# Designing a nanobody against a bacterial SUI1 domain

The site on this bacterial SUI1 domain-containing protein posed a mixed chemical problem. Its strands displayed greasy leucine, valine and phenylalanine side chains among charged ones, next to a loop carrying glycine and lysine. A binder had to cover the nonpolar patches while finding partners for the polar groups that it took out of water.

Target sequence: MNNSRLVWSSDGGDLRKKRAGGTSTVDESTLQLKVRRLTSGKGRTVIEITGLPRNKSWCKDLASQLKKGLGTGGAYKDDFIEIHGEKLEQVTSMLDDRSLKWKKTGG

Starting nanobody (VHH): QVQLQESGGGLVQAGGSLRLSCKASGILARIESNTWYRQAPGKERELVALIFDDGDTATVDSVKGRFTISRDNVQNTVYLEMNNLKPEDTAVYYCNAYDAVSDENYWGQGTQVTVSS

Residues are numbered sequentially along each chain, not by an antibody scheme. Every structure and outcome described here came from computational prediction, and none was measured.

At the start, the binder's CDR2 lay against the target's stretch from Ser40 to Arg44, while CDR3 met target Ala75 to Lys77. Framework residues covered target Leu38 and Phe80. Each step was made on the best design so far and compared with it.

## Step 1: Asp56Asn

Swapping Asp56 in the binder's CDR2 for asparagine sharply reduced predicted binding. The aspartate had hydrogen-bonded to target Ser40 and to the backbone of Gly41 and Lys42, and had packed against Lys42. Asparagine has nearly the same shape, but it is neutral and replaces an acceptor oxygen with a donor group, which may suit this loop poorly. No reliable complex was predicted, and the starting design stood.

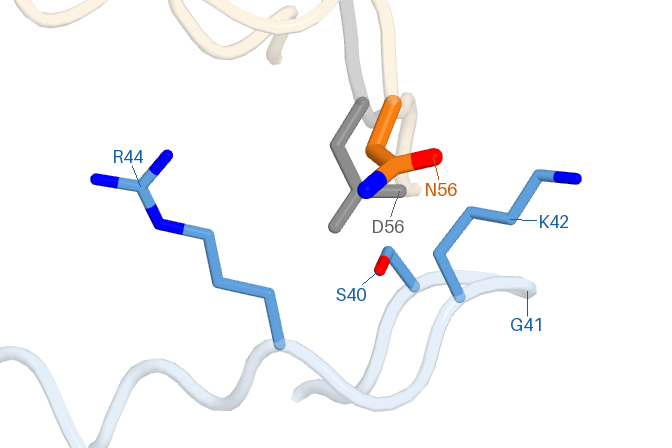
Asp56Asn near target Ser40, Gly41, Lys42 and Arg44, with the old side chain gray, the new one orange and target residues blue. These views use one predicted model apiece and draw its polar contacts as dashes; only those that persist from model to model count as bonds in the text.

## Step 2: Asn105Thr

The CDR3 swap Asn105Thr improved predicted binding and was carried forward. Threonine gave up the asparagine's hydrogen bond to the backbone of target Tyr76 but still packed against Lys77. Elsewhere, binder Asp54 gained a backbone hydrogen bond to target Lys42, and binder Val60 met target Arg36. The benefit may have come from a small adjustment of the whole interface.

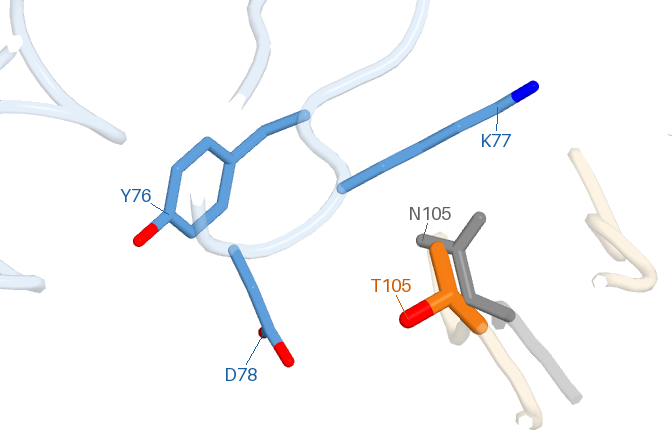
Asn105Thr beside target Tyr76, Lys77 and Asp78.

## Step 3: Asp56Gly

Asp56Gly was strongly disfavored by the calculation and was dropped. In the best design so far, Asp56 added a salt bridge with target Arg44 to its hydrogen bonds with the loop. Glycine has no side chain to supply these and also loosens the backbone. The binder could no longer be placed with confidence.

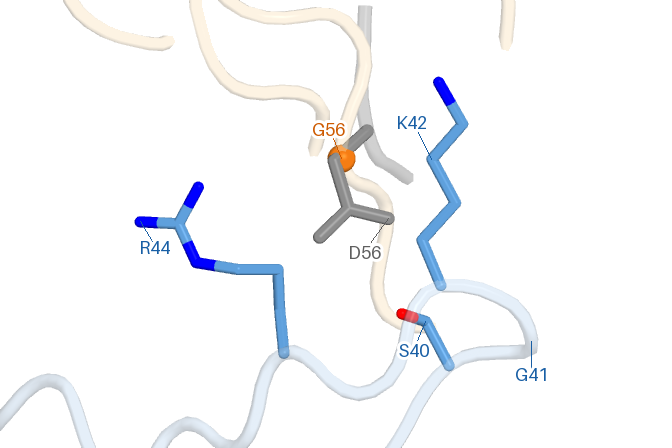
Asp56Gly with target Ser40, Gly41, Lys42 and Arg44.

## Step 4: Asp54Trp

With Asp54Trp, also in CDR2, predicted binding fell steeply, so the swap was discarded. Binder Asp54 had formed a salt bridge with target Arg44 and a backbone hydrogen bond to Lys42. Tryptophan removed the charge and put a bulky ring beside these basic residues. Either change could have mattered, but the modelled complex was too uncertain to tell.

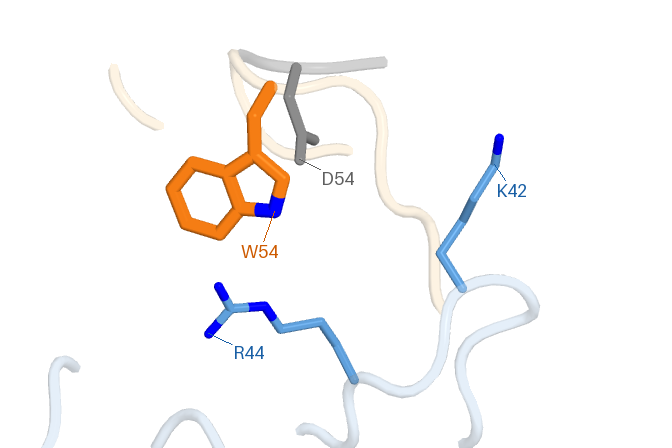
Asp54Trp next to target Lys42 and Arg44.

## Step 5: Thr57His

Thr57His left predicted binding essentially unchanged and was not adopted. This CDR2 residue bonded to target Gly41 from backbone to backbone, and histidine did the same, although binder Asp54 lost its backbone bond to target Lys42. A contact made by the main chain can often survive a very different side chain.

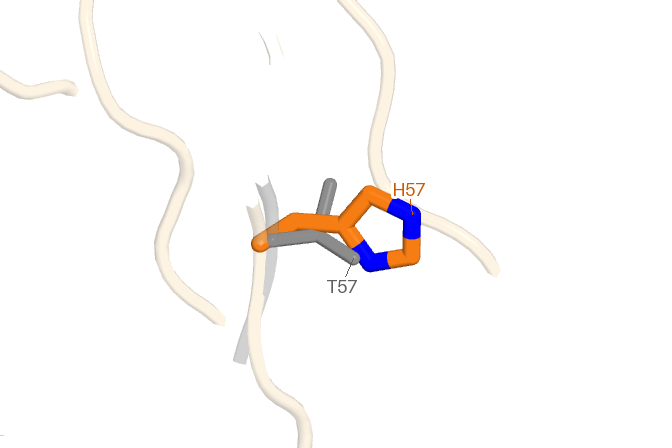
Thr57His, with no target residue near enough to be drawn.

## Step 6: Asn96Tyr and Tyr98Lys

Together, the CDR3 swaps Asn96Tyr and Tyr98Lys greatly reduced predicted binding, and neither was kept. Asn96 had packed against target Lys77, while Tyr98 had rested on Ala75 and hydrogen-bonded to the Gly74 backbone. Crowding at 96, or trading a ring for a positive charge at 98, might have been responsible. No dependable structure emerged, and the effects could not be separated.

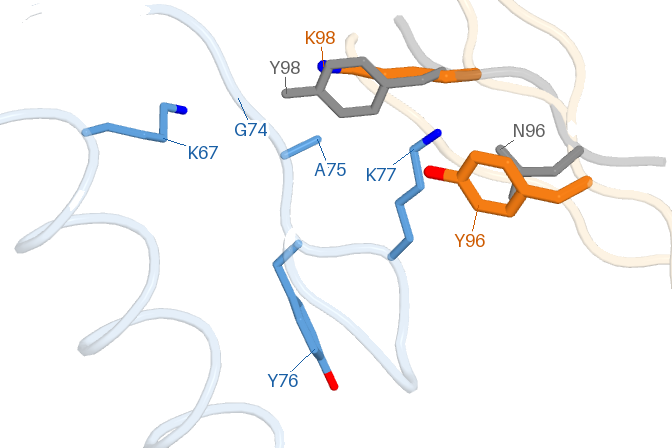
Asn96Tyr and Tyr98Lys near target Lys67 and Gly74 through Lys77.

## Step 7: Asn96Gln

The calculation rated Asn96Gln about level with the best design so far, which stayed in place. Glutamine, the same amide on a longer arm, still packed against target Lys77. Binder Tyr98 also reached that lysine, while binder Val60 left target Leu38. There appeared to be room for the extra carbon, but no reward for it.

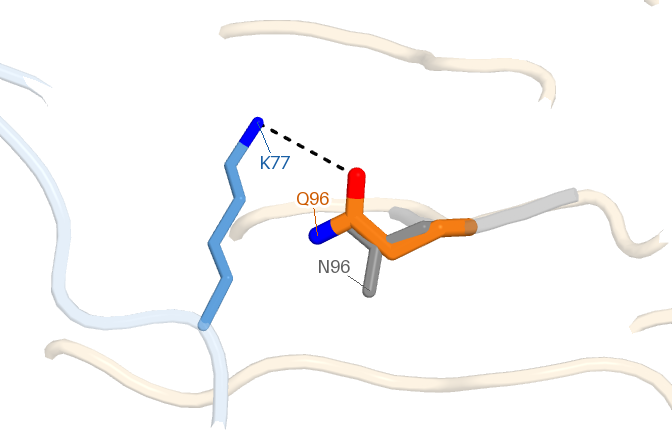
Asn96Gln beside target Lys77.

## Step 8: Asp56Ser and Asn96Arg

Combining Asp56Ser with Asn96Arg reduced predicted binding, and the pair was set aside. Serine kept the hydrogen bond to target Ser40 and the packing on Lys42, but lost the bonds to the loop backbone and the salt bridge with Arg44. Arginine at 96 no longer packed on target Lys77, instead meeting Phe80 and pairing with Glu82.

Other contacts shifted too: binder Glu32 paired with target Arg44, and binder Thr35 lost its hydrogen bond to target Lys77. The new pairings may have partly offset the missing aspartate, though neither swap was tested alone.

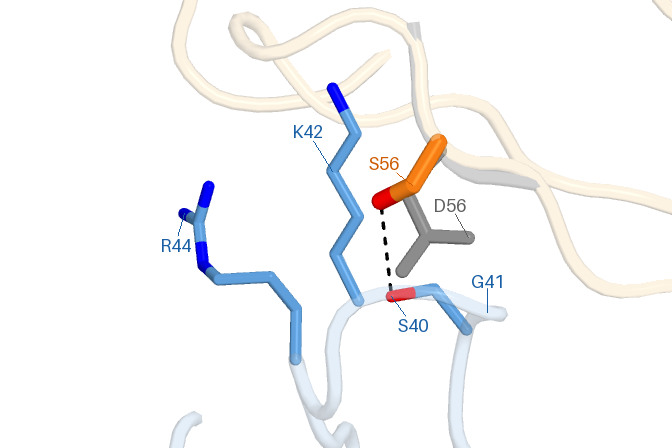
Asp56Ser with target Ser40, Gly41, Lys42 and Arg44, the old binder superimposed on the new pose.

## Step 9: Asp103Trp

Asp103Trp in CDR3 was disfavored by the calculation and went no further. The aspartate had only grazed Lys67 on the target's helix, whereas tryptophan packed against it. However, binder Asp54, Val60 and Asp61 lost contacts with target Lys42, Leu38 and Gly107, respectively. Fitting the ring at one edge may have loosened the interface elsewhere.

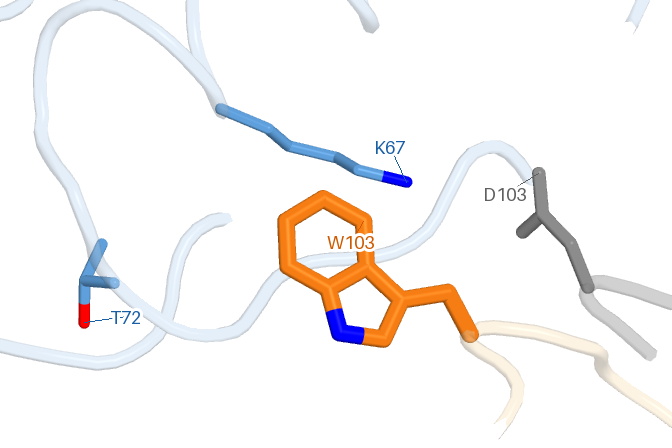
Asp103Trp near target Lys67 and Thr72.

## Step 10: Asn96Ser

Asn96Ser caused a large drop in predicted binding, with no trustworthy pose, and was rejected. Since glutamine had been tolerated, serine may have been too short to maintain the packing on target Lys77. That modest contact did not by itself explain so large a loss.

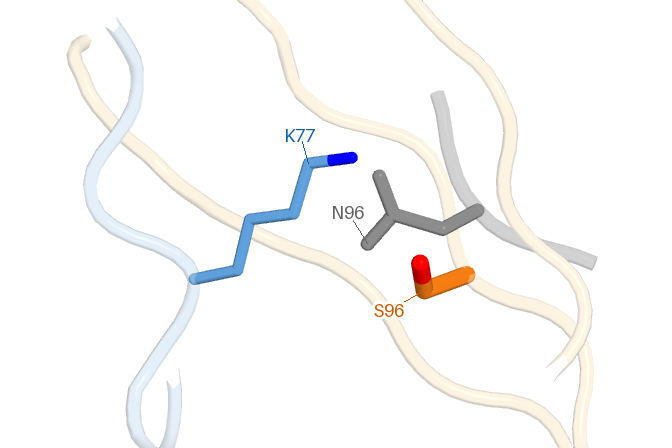
Asn96Ser beside target Lys77.

## Step 11: Asp56Glu

Replacing binder Asp56 with glutamate was heavily disfavored, so the aspartate stayed. The charge was preserved, yet no convincing complex was found. An extra carbon probably prevented the carboxylate from meeting target Ser40, the loop backbone and Arg44 together. Read alongside Asp56Asn, this suggested that both charge and length mattered.

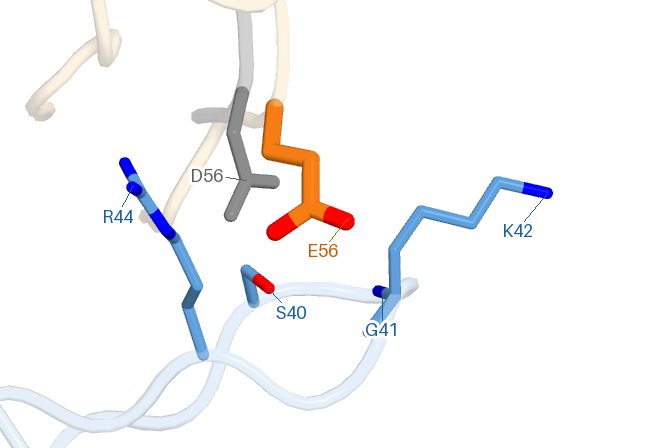
Asp56Glu with target Ser40, Gly41, Lys42 and Arg44.

## Step 12: Thr105Ile

Predicted binding was reduced by Thr105Ile, and threonine was retained. Both side chains packed against target Lys77, but the neighbors rearranged. Binder Ser33 replaced Thr35 as that lysine's hydrogen-bond partner, binder Tyr98 lost its bond to target Gly74, and binder Arg45 paired with target Asp79. Isoleucine is branched like threonine but larger and without a hydroxyl, which may have disturbed this polar area.

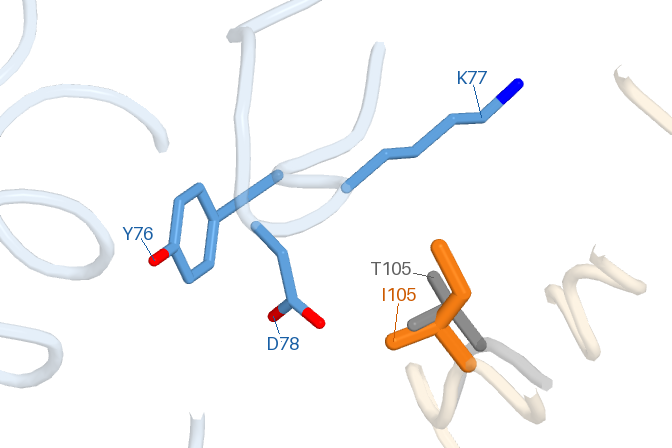
Thr105Ile beside target Tyr76, Lys77 and Asp78.

## Step 13: Asp54Leu and Asp103Ser

The pair Asp54Leu and Asp103Ser lowered predicted binding and was not kept. Leucine only brushed target Lys42 and Arg44, with the salt bridge gone, and serine made no consistent target contact. Binder Asp56, though unaltered, lost its bonds to the backbone of target Gly41 and Lys42. Asp54 may therefore have helped to position Asp56, although the swap at 103 could also have contributed.

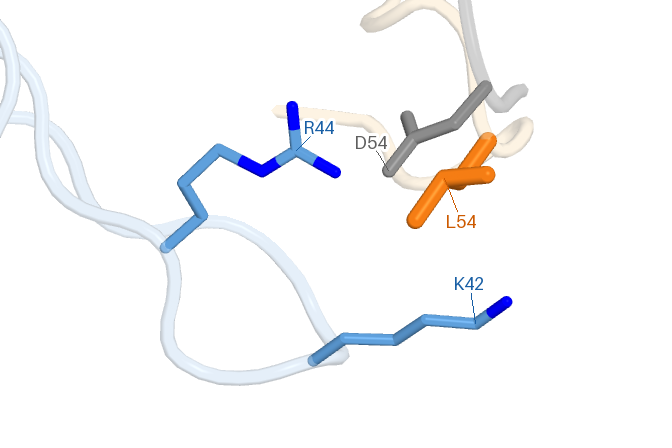
Asp54Leu next to target Lys42 and Arg44.

## Step 14: Ser33Thr and Tyr98Trp

Ser33Thr in CDR1 with Tyr98Trp in CDR3 was favored by the calculation, and both entered the best design so far. Tryptophan lost the tyrosine's hydrogen bond to target Gly74 but packed across Gly74, Ala75 and His84. Glycine and alanine leave a shallow surface that a broad ring can cover. Threonine, like serine, barely reached target Lys77, and now skimmed Glu82 and His84 too. The ring's contacts offered the more obvious explanation, but neither swap was isolated.

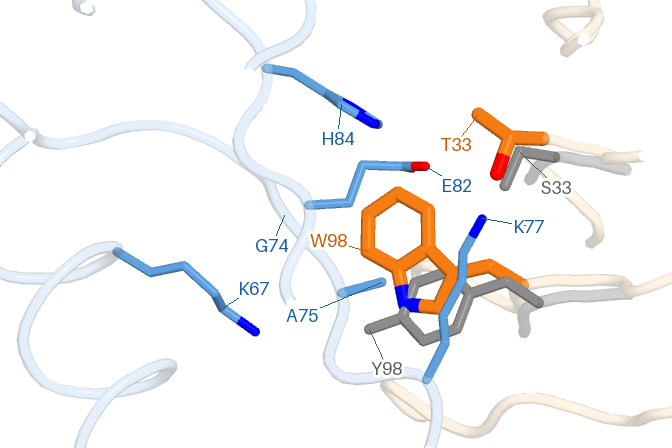
Ser33Thr and Tyr98Trp near target Lys67, Gly74, Ala75, Lys77, Glu82 and His84.

## Step 15: Ala58Ile

Ala58Ile in CDR2 greatly improved predicted binding and was carried forward. Alanine had touched only target Ser40, whereas isoleucine packed against Leu38, Thr39, Ser40 and Val46. Its branched hydrocarbon probably filled space over the nonpolar patch that a methyl group could not reach. The gain came even though binder Leu47 lost contact with target Leu38 and Glu48, and binder Val60 with target Arg36.

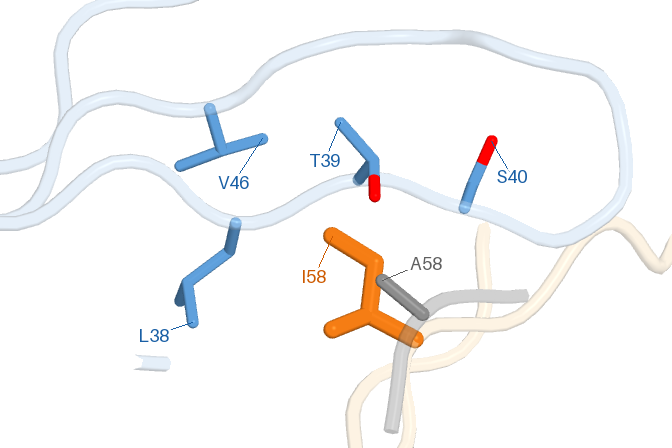
Ala58Ile with target Leu38, Thr39, Ser40 and Val46.

## Step 16: Leu50Tyr and Asp103Leu

Leu50Tyr in CDR2, combined with Asp103Leu, reduced predicted binding by a wide margin, and both were discarded. Leu50 had lain at the fringe of target Lys77 and Glu82, and tyrosine packed on and hydrogen-bonded to Glu82. Asp103, however, had by then formed a salt bridge with target Lys67, and leucine made no lasting contact. Binder Asn96 also left target Lys77, and binder Trp98 left target His84. The lost charge pair, displacement by the tyrosine, or both could have been the cause.

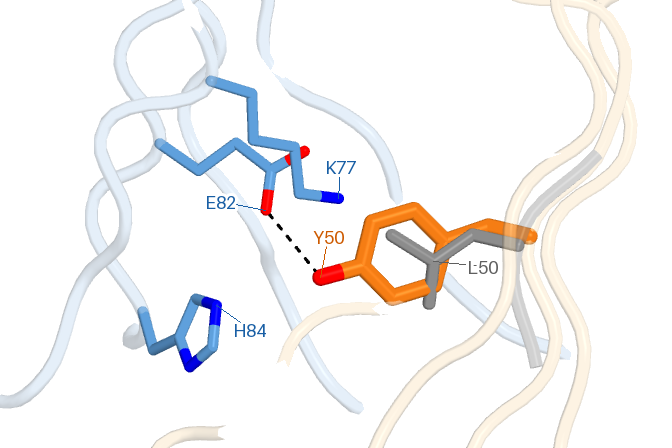
Leu50Tyr near target Lys77, Glu82 and His84.

## The resulting design

The best design overall came from step 15 and carried Ser33Thr, Ala58Ile, Tyr98Trp and Asn105Thr. Its interface was modelled with confidence, and its predicted binding was far better than at the start.

Final sequence: QVQLQESGGGLVQAGGSLRLSCKASGILARIETNTWYRQAPGKERELVALIFDDGDTITVDSVKGRFTISRDNVQNTVYLEMNNLKPEDTAVYYCNAWDAVSDETYWGQGTQVTVSS

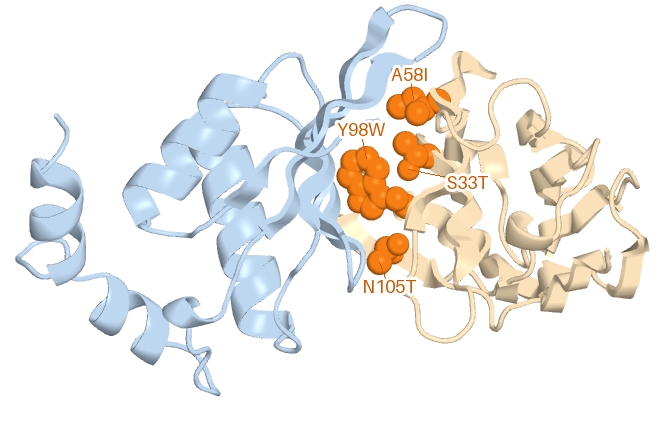
The final complex, with the target pale blue, the binder pale orange and the side chains that differ from the start as orange spheres.

## What this target wants from a binder

The predictions favored short acidic side chains facing target Ser40 to Arg44. Binder position 56 needed aspartate in particular, and both designs lacking Asp54 fared worse. Position 57 worked through its backbone and accepted histidine. At 58, the calculation strongly favored isoleucine over alanine for covering target Leu38 and Val46.

In CDR3, the predictions favored tryptophan at 98 over target Gly74, Ala75 and His84, though it was tested only with Thr33. Beside target Lys77, they preferred an amide at 96 and threonine at 105. Aspartate suited position 103, opposite target Lys67. Framework residues Tyr37, Arg45 and Trp107 covered target Phe80 but were never varied.

The calculations argued against removing or lengthening the acid at 56, shrinking 96 to serine, or placing tryptophan at 54 or 103 and isoleucine at 105. Added bulk was favored where it covered the target's nonpolar surface and left the charge pairs intact.